The target is a Mut7-C RNAse domain-containing protein from Methanothrix.

Target sequence: MLMRLGRWLRLAGHDVENPRSMSDVDLIAQAGDRRTLLTRDRSLAELCEREGVRCILIRSSHIDEQLREVRGRGIDLSLNPERCTICNGELLDMGNGRWMCSECGKIYWRGSHWRGIEARLRSLGS

Starting minibinder: QRFFLAPPSNREARLRDMREEFLDDAEEILEMMEEQGASPERIEQLRRLVRRFLRAYENGDAEQMMALAERFMTEAYHYVPFN

Predicted starting complex, target first:
Amino acid sequence: MLMRLGRWLRLAGHDVENPRSMSDVDLIAQAGDRRTLLTRDRSLAELCEREGVRCILIRSSHIDEQLREVRGRGIDLSLNPERCTICNGELLDMGNGRWMCSECGKIYWRGSHWRGIEARLRSLGS
Amino acid sequence: QRFFLAPPSNREARLRDMREEFLDDAEEILEMMEEQGASPERIEQLRRLVRRFLRAYENGDAEQMMALAERFMTEAYHYVPFN
């Protein structure tokens, strides 16, 4: 399902939608030239190629390798607190080292979890 | 950039991917909760959600798997400060 990768991409400031109950045809139509599809399904990736929709085929089920795959495609993984990891809402800078999601109200800050995330991102590219 | 997450169209592959990703994610989150001092009671509540998720996988119930995984993430958020 790539949900973990999606949360990481949101941590890096990317807008990540998780559409549900949608056919491959509908996904491609909604993505158009506005969104890149992320999938582990080769058939969907091949259909995207035929339809001219940007698509990245993710080969690994393990998060560290998935992050290497997307970075290898030129996607910036630098931490950037712009998106809520839970709901994809825009984060508002409260000006005191904290951010608040404009949609769900969750509060974010740079704690020990943040430092662990930075360490993991550094370890991906030696 | 802007992304869509697109699950595999093959149902069995989708359930298997959900299981693999959720179990890896849950194990790491539970370890972080222990390091952050979450109570054994809270940790057990989340472990029960993992067990329910695995039962849903055995039953082929993709909707229940997704609901339980989302509930896990929402409840884990309250116990581990987000980065």

All structures and effects described here are computed predictions, not measurements, and real binding may differ.

The first step makes four swaps in the binder: R2->K, D24->E, H78->N and P81->G. R2 forms a salt bridge with target D15 but lies near the positive target R35, P81 rests on target W109, and the other two make little contact. The predicted effect is strongly positive, and this design becomes the incumbent, on which further swaps are made. K2 stays against target D15 and R35 with neither the salt bridge nor the close like charge. Less repulsion may help, as may a more flexible tail at G81, but their effects cannot be separated.

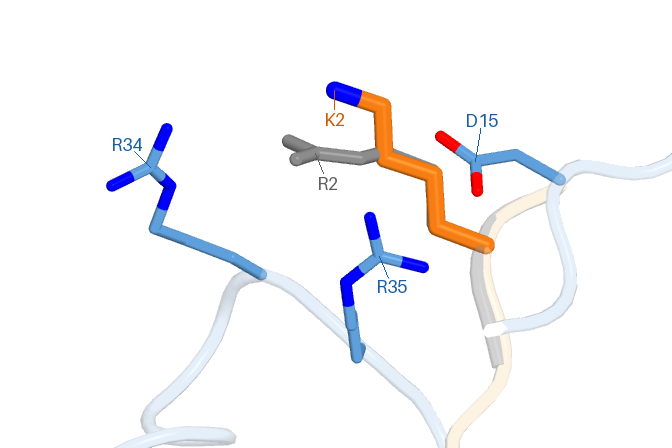
R2->K, with the old side chain in gray, the new one in orange, and target D15, R34 and R35 in blue. Dashes in these pictures mark polar contacts in a single prediction; the discussion ignores those that don't recur across predictions.

Step two tries S9->N, M18->W, E21->Y and Y77->Q. S9 hydrogen bonds to target D41, M18 touches target M1, E21 bonds to the backbone of target L2, M3 and R4, and Y77 lies on target I86 and K106. The set is predicted to be severely damaging and is dropped. The binder can no longer be placed reliably, so its new contacts are unknown. Two bulky aromatics may fit poorly at the target's amino terminus.

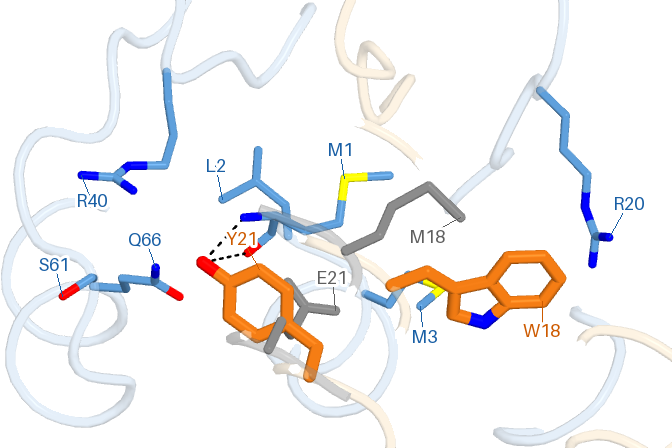
E21->Y and M18->W, shown with target M1, L2, M3 and R40.

Next come F4->Y, E21->D and Q36->D. F4, in the binder's strand, lies among target E17, P19, Q30, R35 and L37. E21 caps the start of the target's first helix, and Q36 grazes target S112. The result is expected to be a stronger binder and becomes the incumbent. Y4 additionally reaches target L27, while D21 keeps hydrogen bonds to the backbone of target M3 and R4. Fuller packing or a more compact cap could explain the gain.

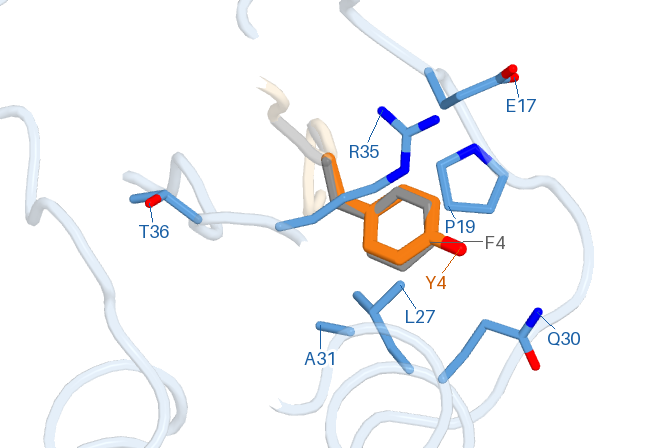
F4->Y among target E17, P19, L27, Q30 and R35.

Step four pairs L5->F with D36->N. The strand's L5 sits in a pocket lined by target L2, M3, G6, V16, N18 and L38, whereas D36 only brushes target H113. A much weaker binder is expected, so the incumbent stays. F5 keeps all those neighbors except N18, and N36 remains peripheral, suggesting that a rigid ring is the wrong shape for this pocket.

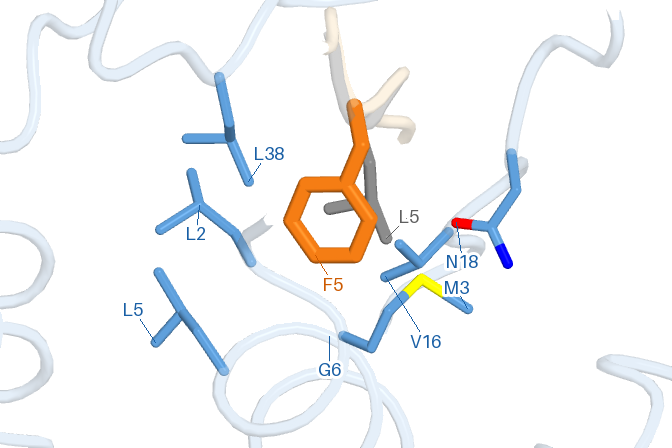
L5->F with target L2, M3, G6, V16 and L38.

Step five combines L5->H, S9->H, V80->L and F82->W. L5 fills its pocket, S9 bonds to target D41, and V80 touches target R7 and I86. F82 occupies a second pocket, including target L11, P81, L91, W99, Y108 and W114. The predicted effect is strongly negative, and nothing is kept. H5 makes hydrogen bonds but loses target G6 and L38, H9 reaches target D24, L80 leaves target I86, and W82 stays in its pocket. A polar side chain in the greasy site at position 5 is one plausible cost.

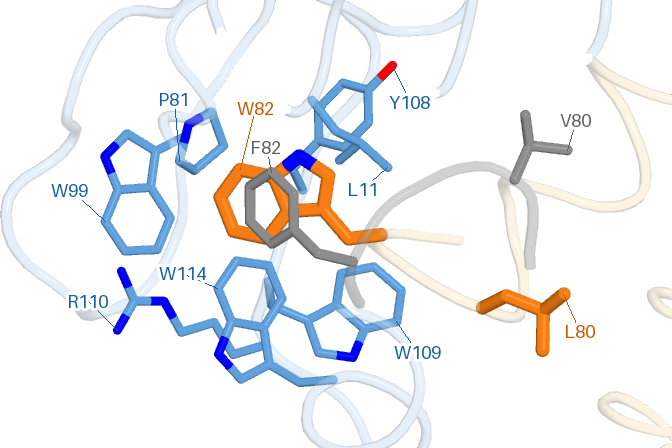
F82->W and V80->L with target L11, W99, Y108 and W114.

Step six makes F3->L and F82->Y. F3 lies against target H14, V16, T36, L38 and I75, and F82 fills the second pocket. The pair is predicted to be damaging and is set aside. L3 keeps the old contacts. Y82 bonds to the backbone of target R10 and R83 but loses target W99, W109 and R110, so satisfying its hydroxyl may pull the ring out of position.

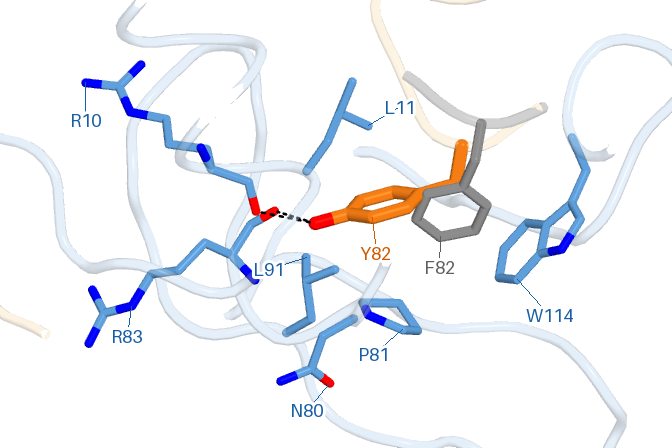
F82->Y with target R10, L11, R83 and W114.

In step seven, the swaps are D36->L, F82->V and N83->Y. D36 is at the interface's edge, F82 is in its pocket, and N83 bonds to the backbone of target I107 and W109. This variant is expected to be a much weaker binder and is discarded. L36 meets target S112, V82 retains packing only with target L11 and Y108, and Y83 takes over much of the pocket. The rearranged tail appears to be a poor substitute.

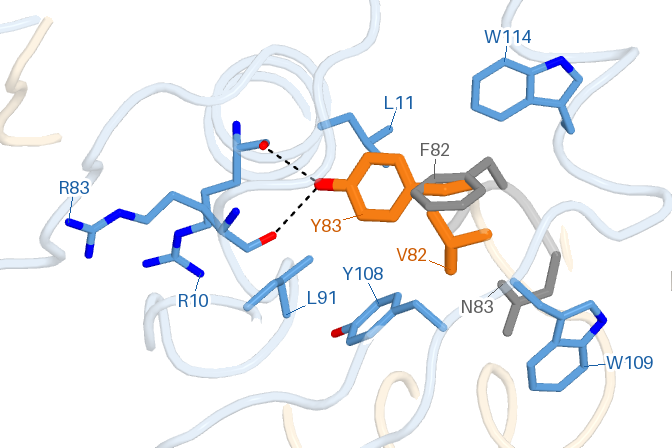
N83->Y and F82->V, with the old binder overlaid on the new pose, near target L11, Y108, W109 and W114.

Step eight introduces P8->L and D25->E. P8, in the loop after the strand, hardly reaches target M1 and D41, while D25 forms salt bridges with target R4 and R7. Together the swaps are predicted to be advantageous, and both enter the incumbent. L8 rests against target R40 and D41, E25 keeps the bridge to target R7, and binder E24 gains a hydrogen bond to target H62. Added loop packing or better placed acids may be responsible.

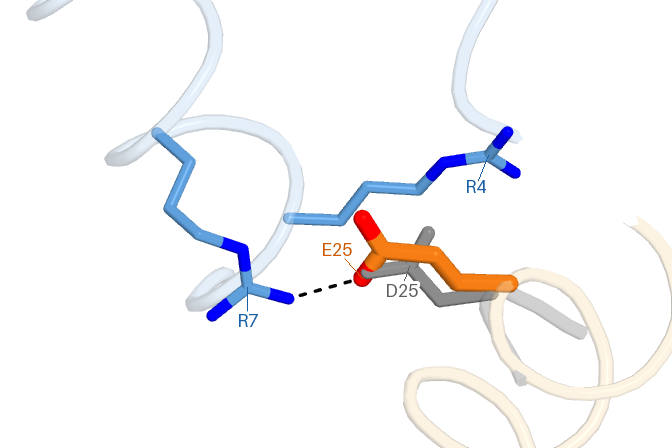
D25->E beside target R4 and R7.

Step nine tries A6->I and V80->L. A6 bonds through its backbone to target L38 and T39, and V80 bonds likewise to target T85 while touching target I86. The predicted effect is strongly negative, leaving the incumbent unchanged. I6 gains packing with target P19, L27, L37 and L44 but loses the T39 bond. L80 shifts to target H113, and the tail loses hydrogen bonds. Extra bulk may displace the backbone at either site.

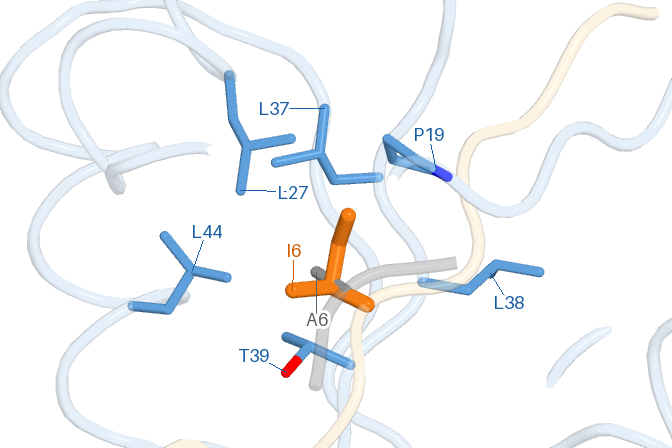
A6->I with target P19, L27, L37, T39 and L44.

Y77->T and F82->W make up step ten. Y77 contacts target I86, K106 and Y108 and bonds to the backbone of target I107, near the pocket holding F82. A weaker binder is expected, and neither swap is kept. T77 reaches only target K106, while W82 keeps the pocket contacts but moves its backbone bond from target G111 to W109. Lost tyrosine packing and a shifted tail could both contribute.

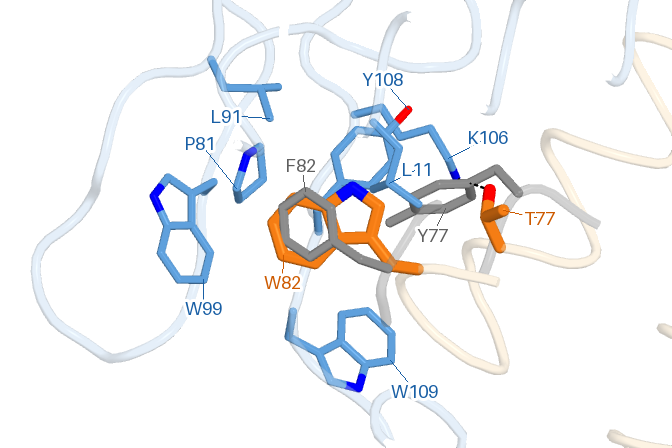
F82->W and Y77->T with target L11, W99, K106 and Y108.

Step eleven brings L5->M, S9->K, G81->L and F82->H. L5 and F82 fill the two pockets, S9 bonds to target D41, and G81 skims the surface around target I117. These swaps are predicted to be highly damaging and are dropped. M5 stays in its pocket, K9 trades target D41 for D24 and S43, and L81 meets target R7, W8 and I117. H82 contacts only target T85 and Y108, so a largely vacated second pocket is a likely cost.

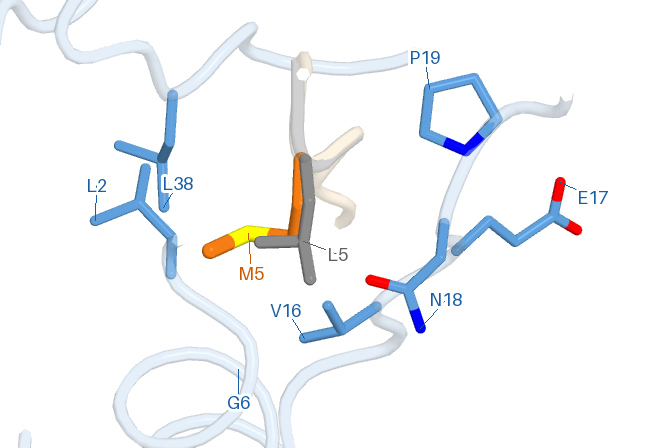
L5->M with target L2, G6, V16, N18 and L38.

Step twelve makes E24->D, E25->D, Y77->F and N78->H. E24 engages target R4 and H62, E25 pairs with target R7, Y77 bonds to the backbone of target I107, and N78 makes little contact. The set is predicted to be tolerated, with no clear change, so the incumbent stands. D24 loses its bonds, but D25 bridges target R4 and R7, F77 preserves the ring's packing, and H78 bonds to target H113. The tyrosine hydroxyl seems dispensable, although gains and losses may cancel.

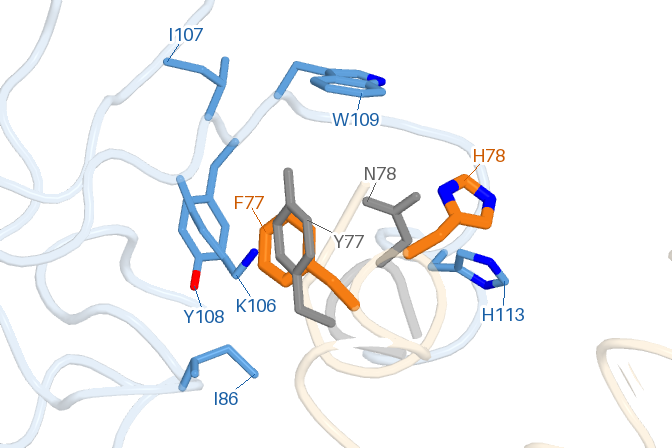
Y77->F and N78->H with target I86, K106, Y108 and H113.

Step thirteen combines T74->H, Y77->T and F82->W. T74 lightly brushes target I86 and K106, Y77 lies against both, and F82 is in its pocket. The predicted effect is negative, and the variant is set aside. H74 finds no stable partner, T77 bonds only to target K106, and W82 loses target L91. The outcome matches step ten, suggesting that the two shared swaps carry the cost.

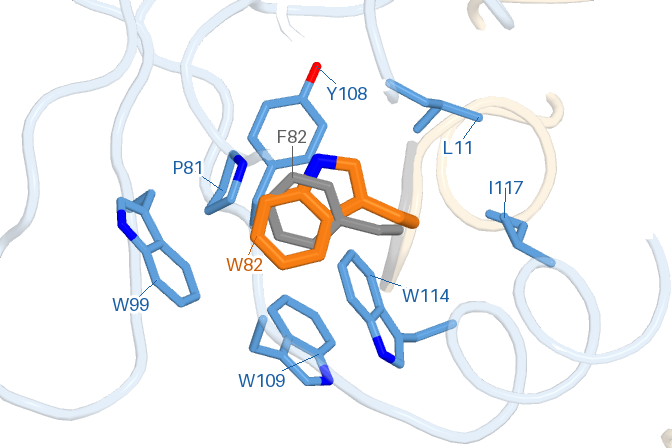
F82->W among target L11, P81, W99, Y108 and W114.

Step fourteen pairs Q1->S with F82->L. Q1 holds target H14 and D15 largely through its backbone, while F82 reaches as far as target L91 and W99. The design is expected to be a much weaker binder and is not kept. S1 preserves the old contacts, but L82 touches only target L11 and W114. The likeliest explanation is that leucine cannot fill this aromatic pocket.

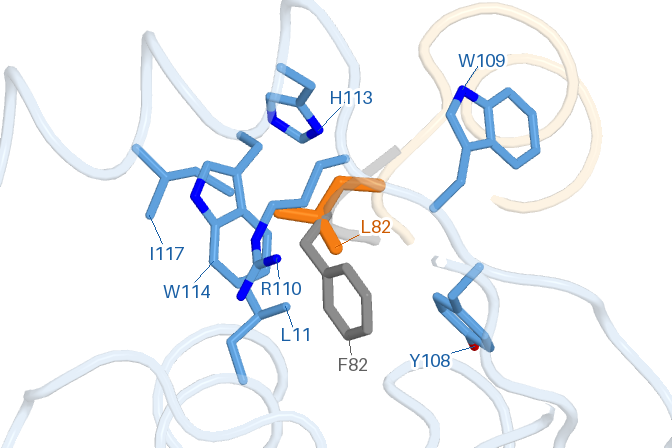
F82->L with target L11, Y108, W109 and W114.

Step fifteen tries M66->D, M73->I and N83->A. M66 rests on target M1 and M3, M73 touches target R7, and N83 bonds to the backbone of target I107, W109 and S112. The combination is predicted to be damaging and is dropped. D66 exchanges its packing for a salt bridge with target R20, I73 still touches target R7, and A83 keeps only glancing contacts. Losing either the methionine packing or the tail's bonds could account for this.

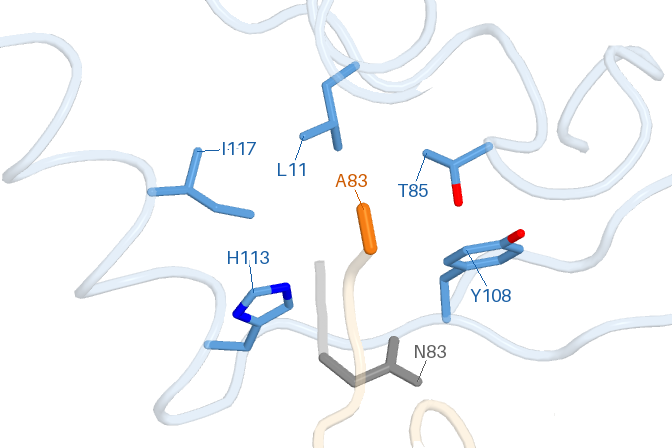
N83->A, with the old binder overlaid on the new pose, near target L11, Y108, H113 and I117.

A6->K and E28->D follow in step sixteen. A6 bonds to target L38 and T39, and E28 forms salt bridges with target R4 and R120. The predicted effect is strongly negative, so the incumbent remains. D28 keeps both bridges. K6 gains a bridge to target D24 and contact with target L27 and L44 but, like isoleucine, loses the T39 bond. This suggests that position 6 needs a small residue to seat its backbone.

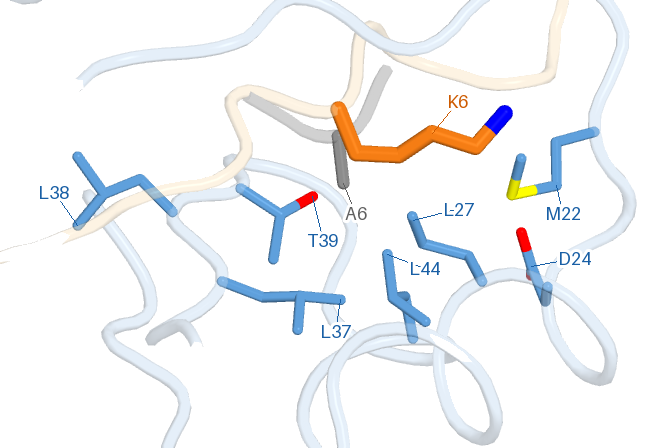
A6->K with target D24, L27, T39 and L44.

Step seventeen makes L5->A and V80->Y. L5 sits among target L2, M3, G6, V16 and L38, and V80 lies by target T85 and I86. A much weaker binder is expected, and both swaps are rejected. A5 keeps only its backbone bond to target E17, while Y80 merely grazes target W109 and H113. An emptied pocket and a dislodged helix end are both plausible causes.

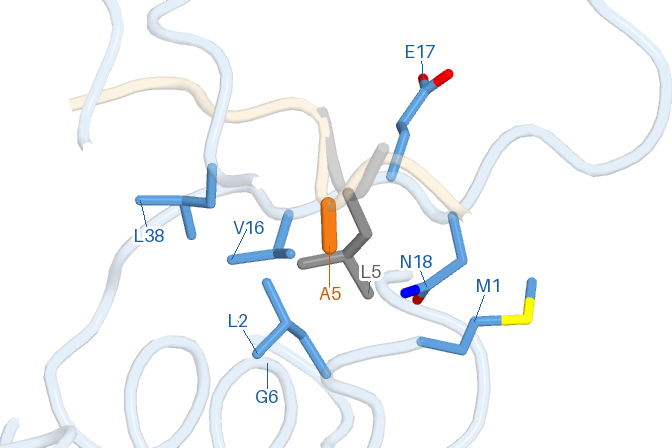
L5->A with target L2, G6, V16, E17 and L38.

The best design is the incumbent from step eight, which is expected to be a much stronger binder than the starting one. It carries R2->K, F4->Y, P8->L, E21->D, D24->E, D25->E, Q36->D, H78->N and P81->G.

Final sequence: QKFYLAPLSNREARLRDMREDFLEEAEEILEMMEEDGASPERIEQLRRLVRRFLRAYENGDAEQMMALAERFMTEAYNYVGFN

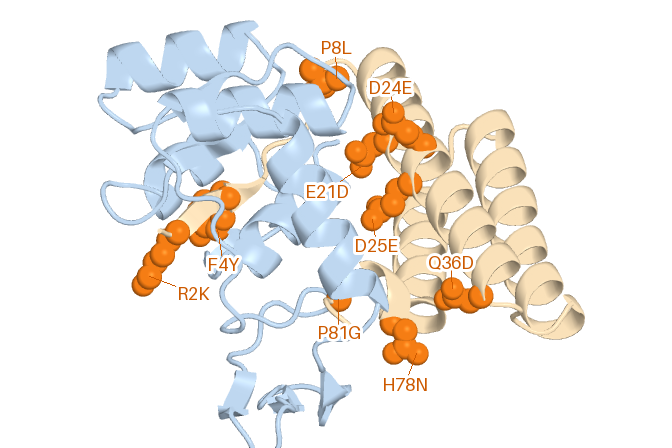
The final complex, with the target in pale blue, the binder in pale orange, and side chains that differ from the start as orange spheres.

The predictions favor a binder with two hydrophobic anchors and an acidic helix between them, though every preference is inferred from swaps made in groups. The first anchor is a strand paired with target D15 and E17 on one side and T36 and L38 on the other. It fares best with lysine at binder position 2, aromatics at 3 and 4, leucine at 5 and alanine at 6, followed by L8 and S9 against target D41. Along the helix, binder D21 caps the target's first helix, while acids at 17, 24, 25 and 28 meet target R40, R4, R7 and R120.

The second anchor is binder F82, in the pocket around target L11, W99, Y108 and W114. The favored support is tyrosine or phenylalanine at 77, valine at 80, glycine at 81 and asparagine at 83. The predictions argue against replacing binder L5, enlarging positions 6 or 80, or removing the ring at 77. They also disfavor every design that replaces F82, most severely and consistently those with smaller side chains there, and new contacts elsewhere do not appear to repay a disturbed anchor.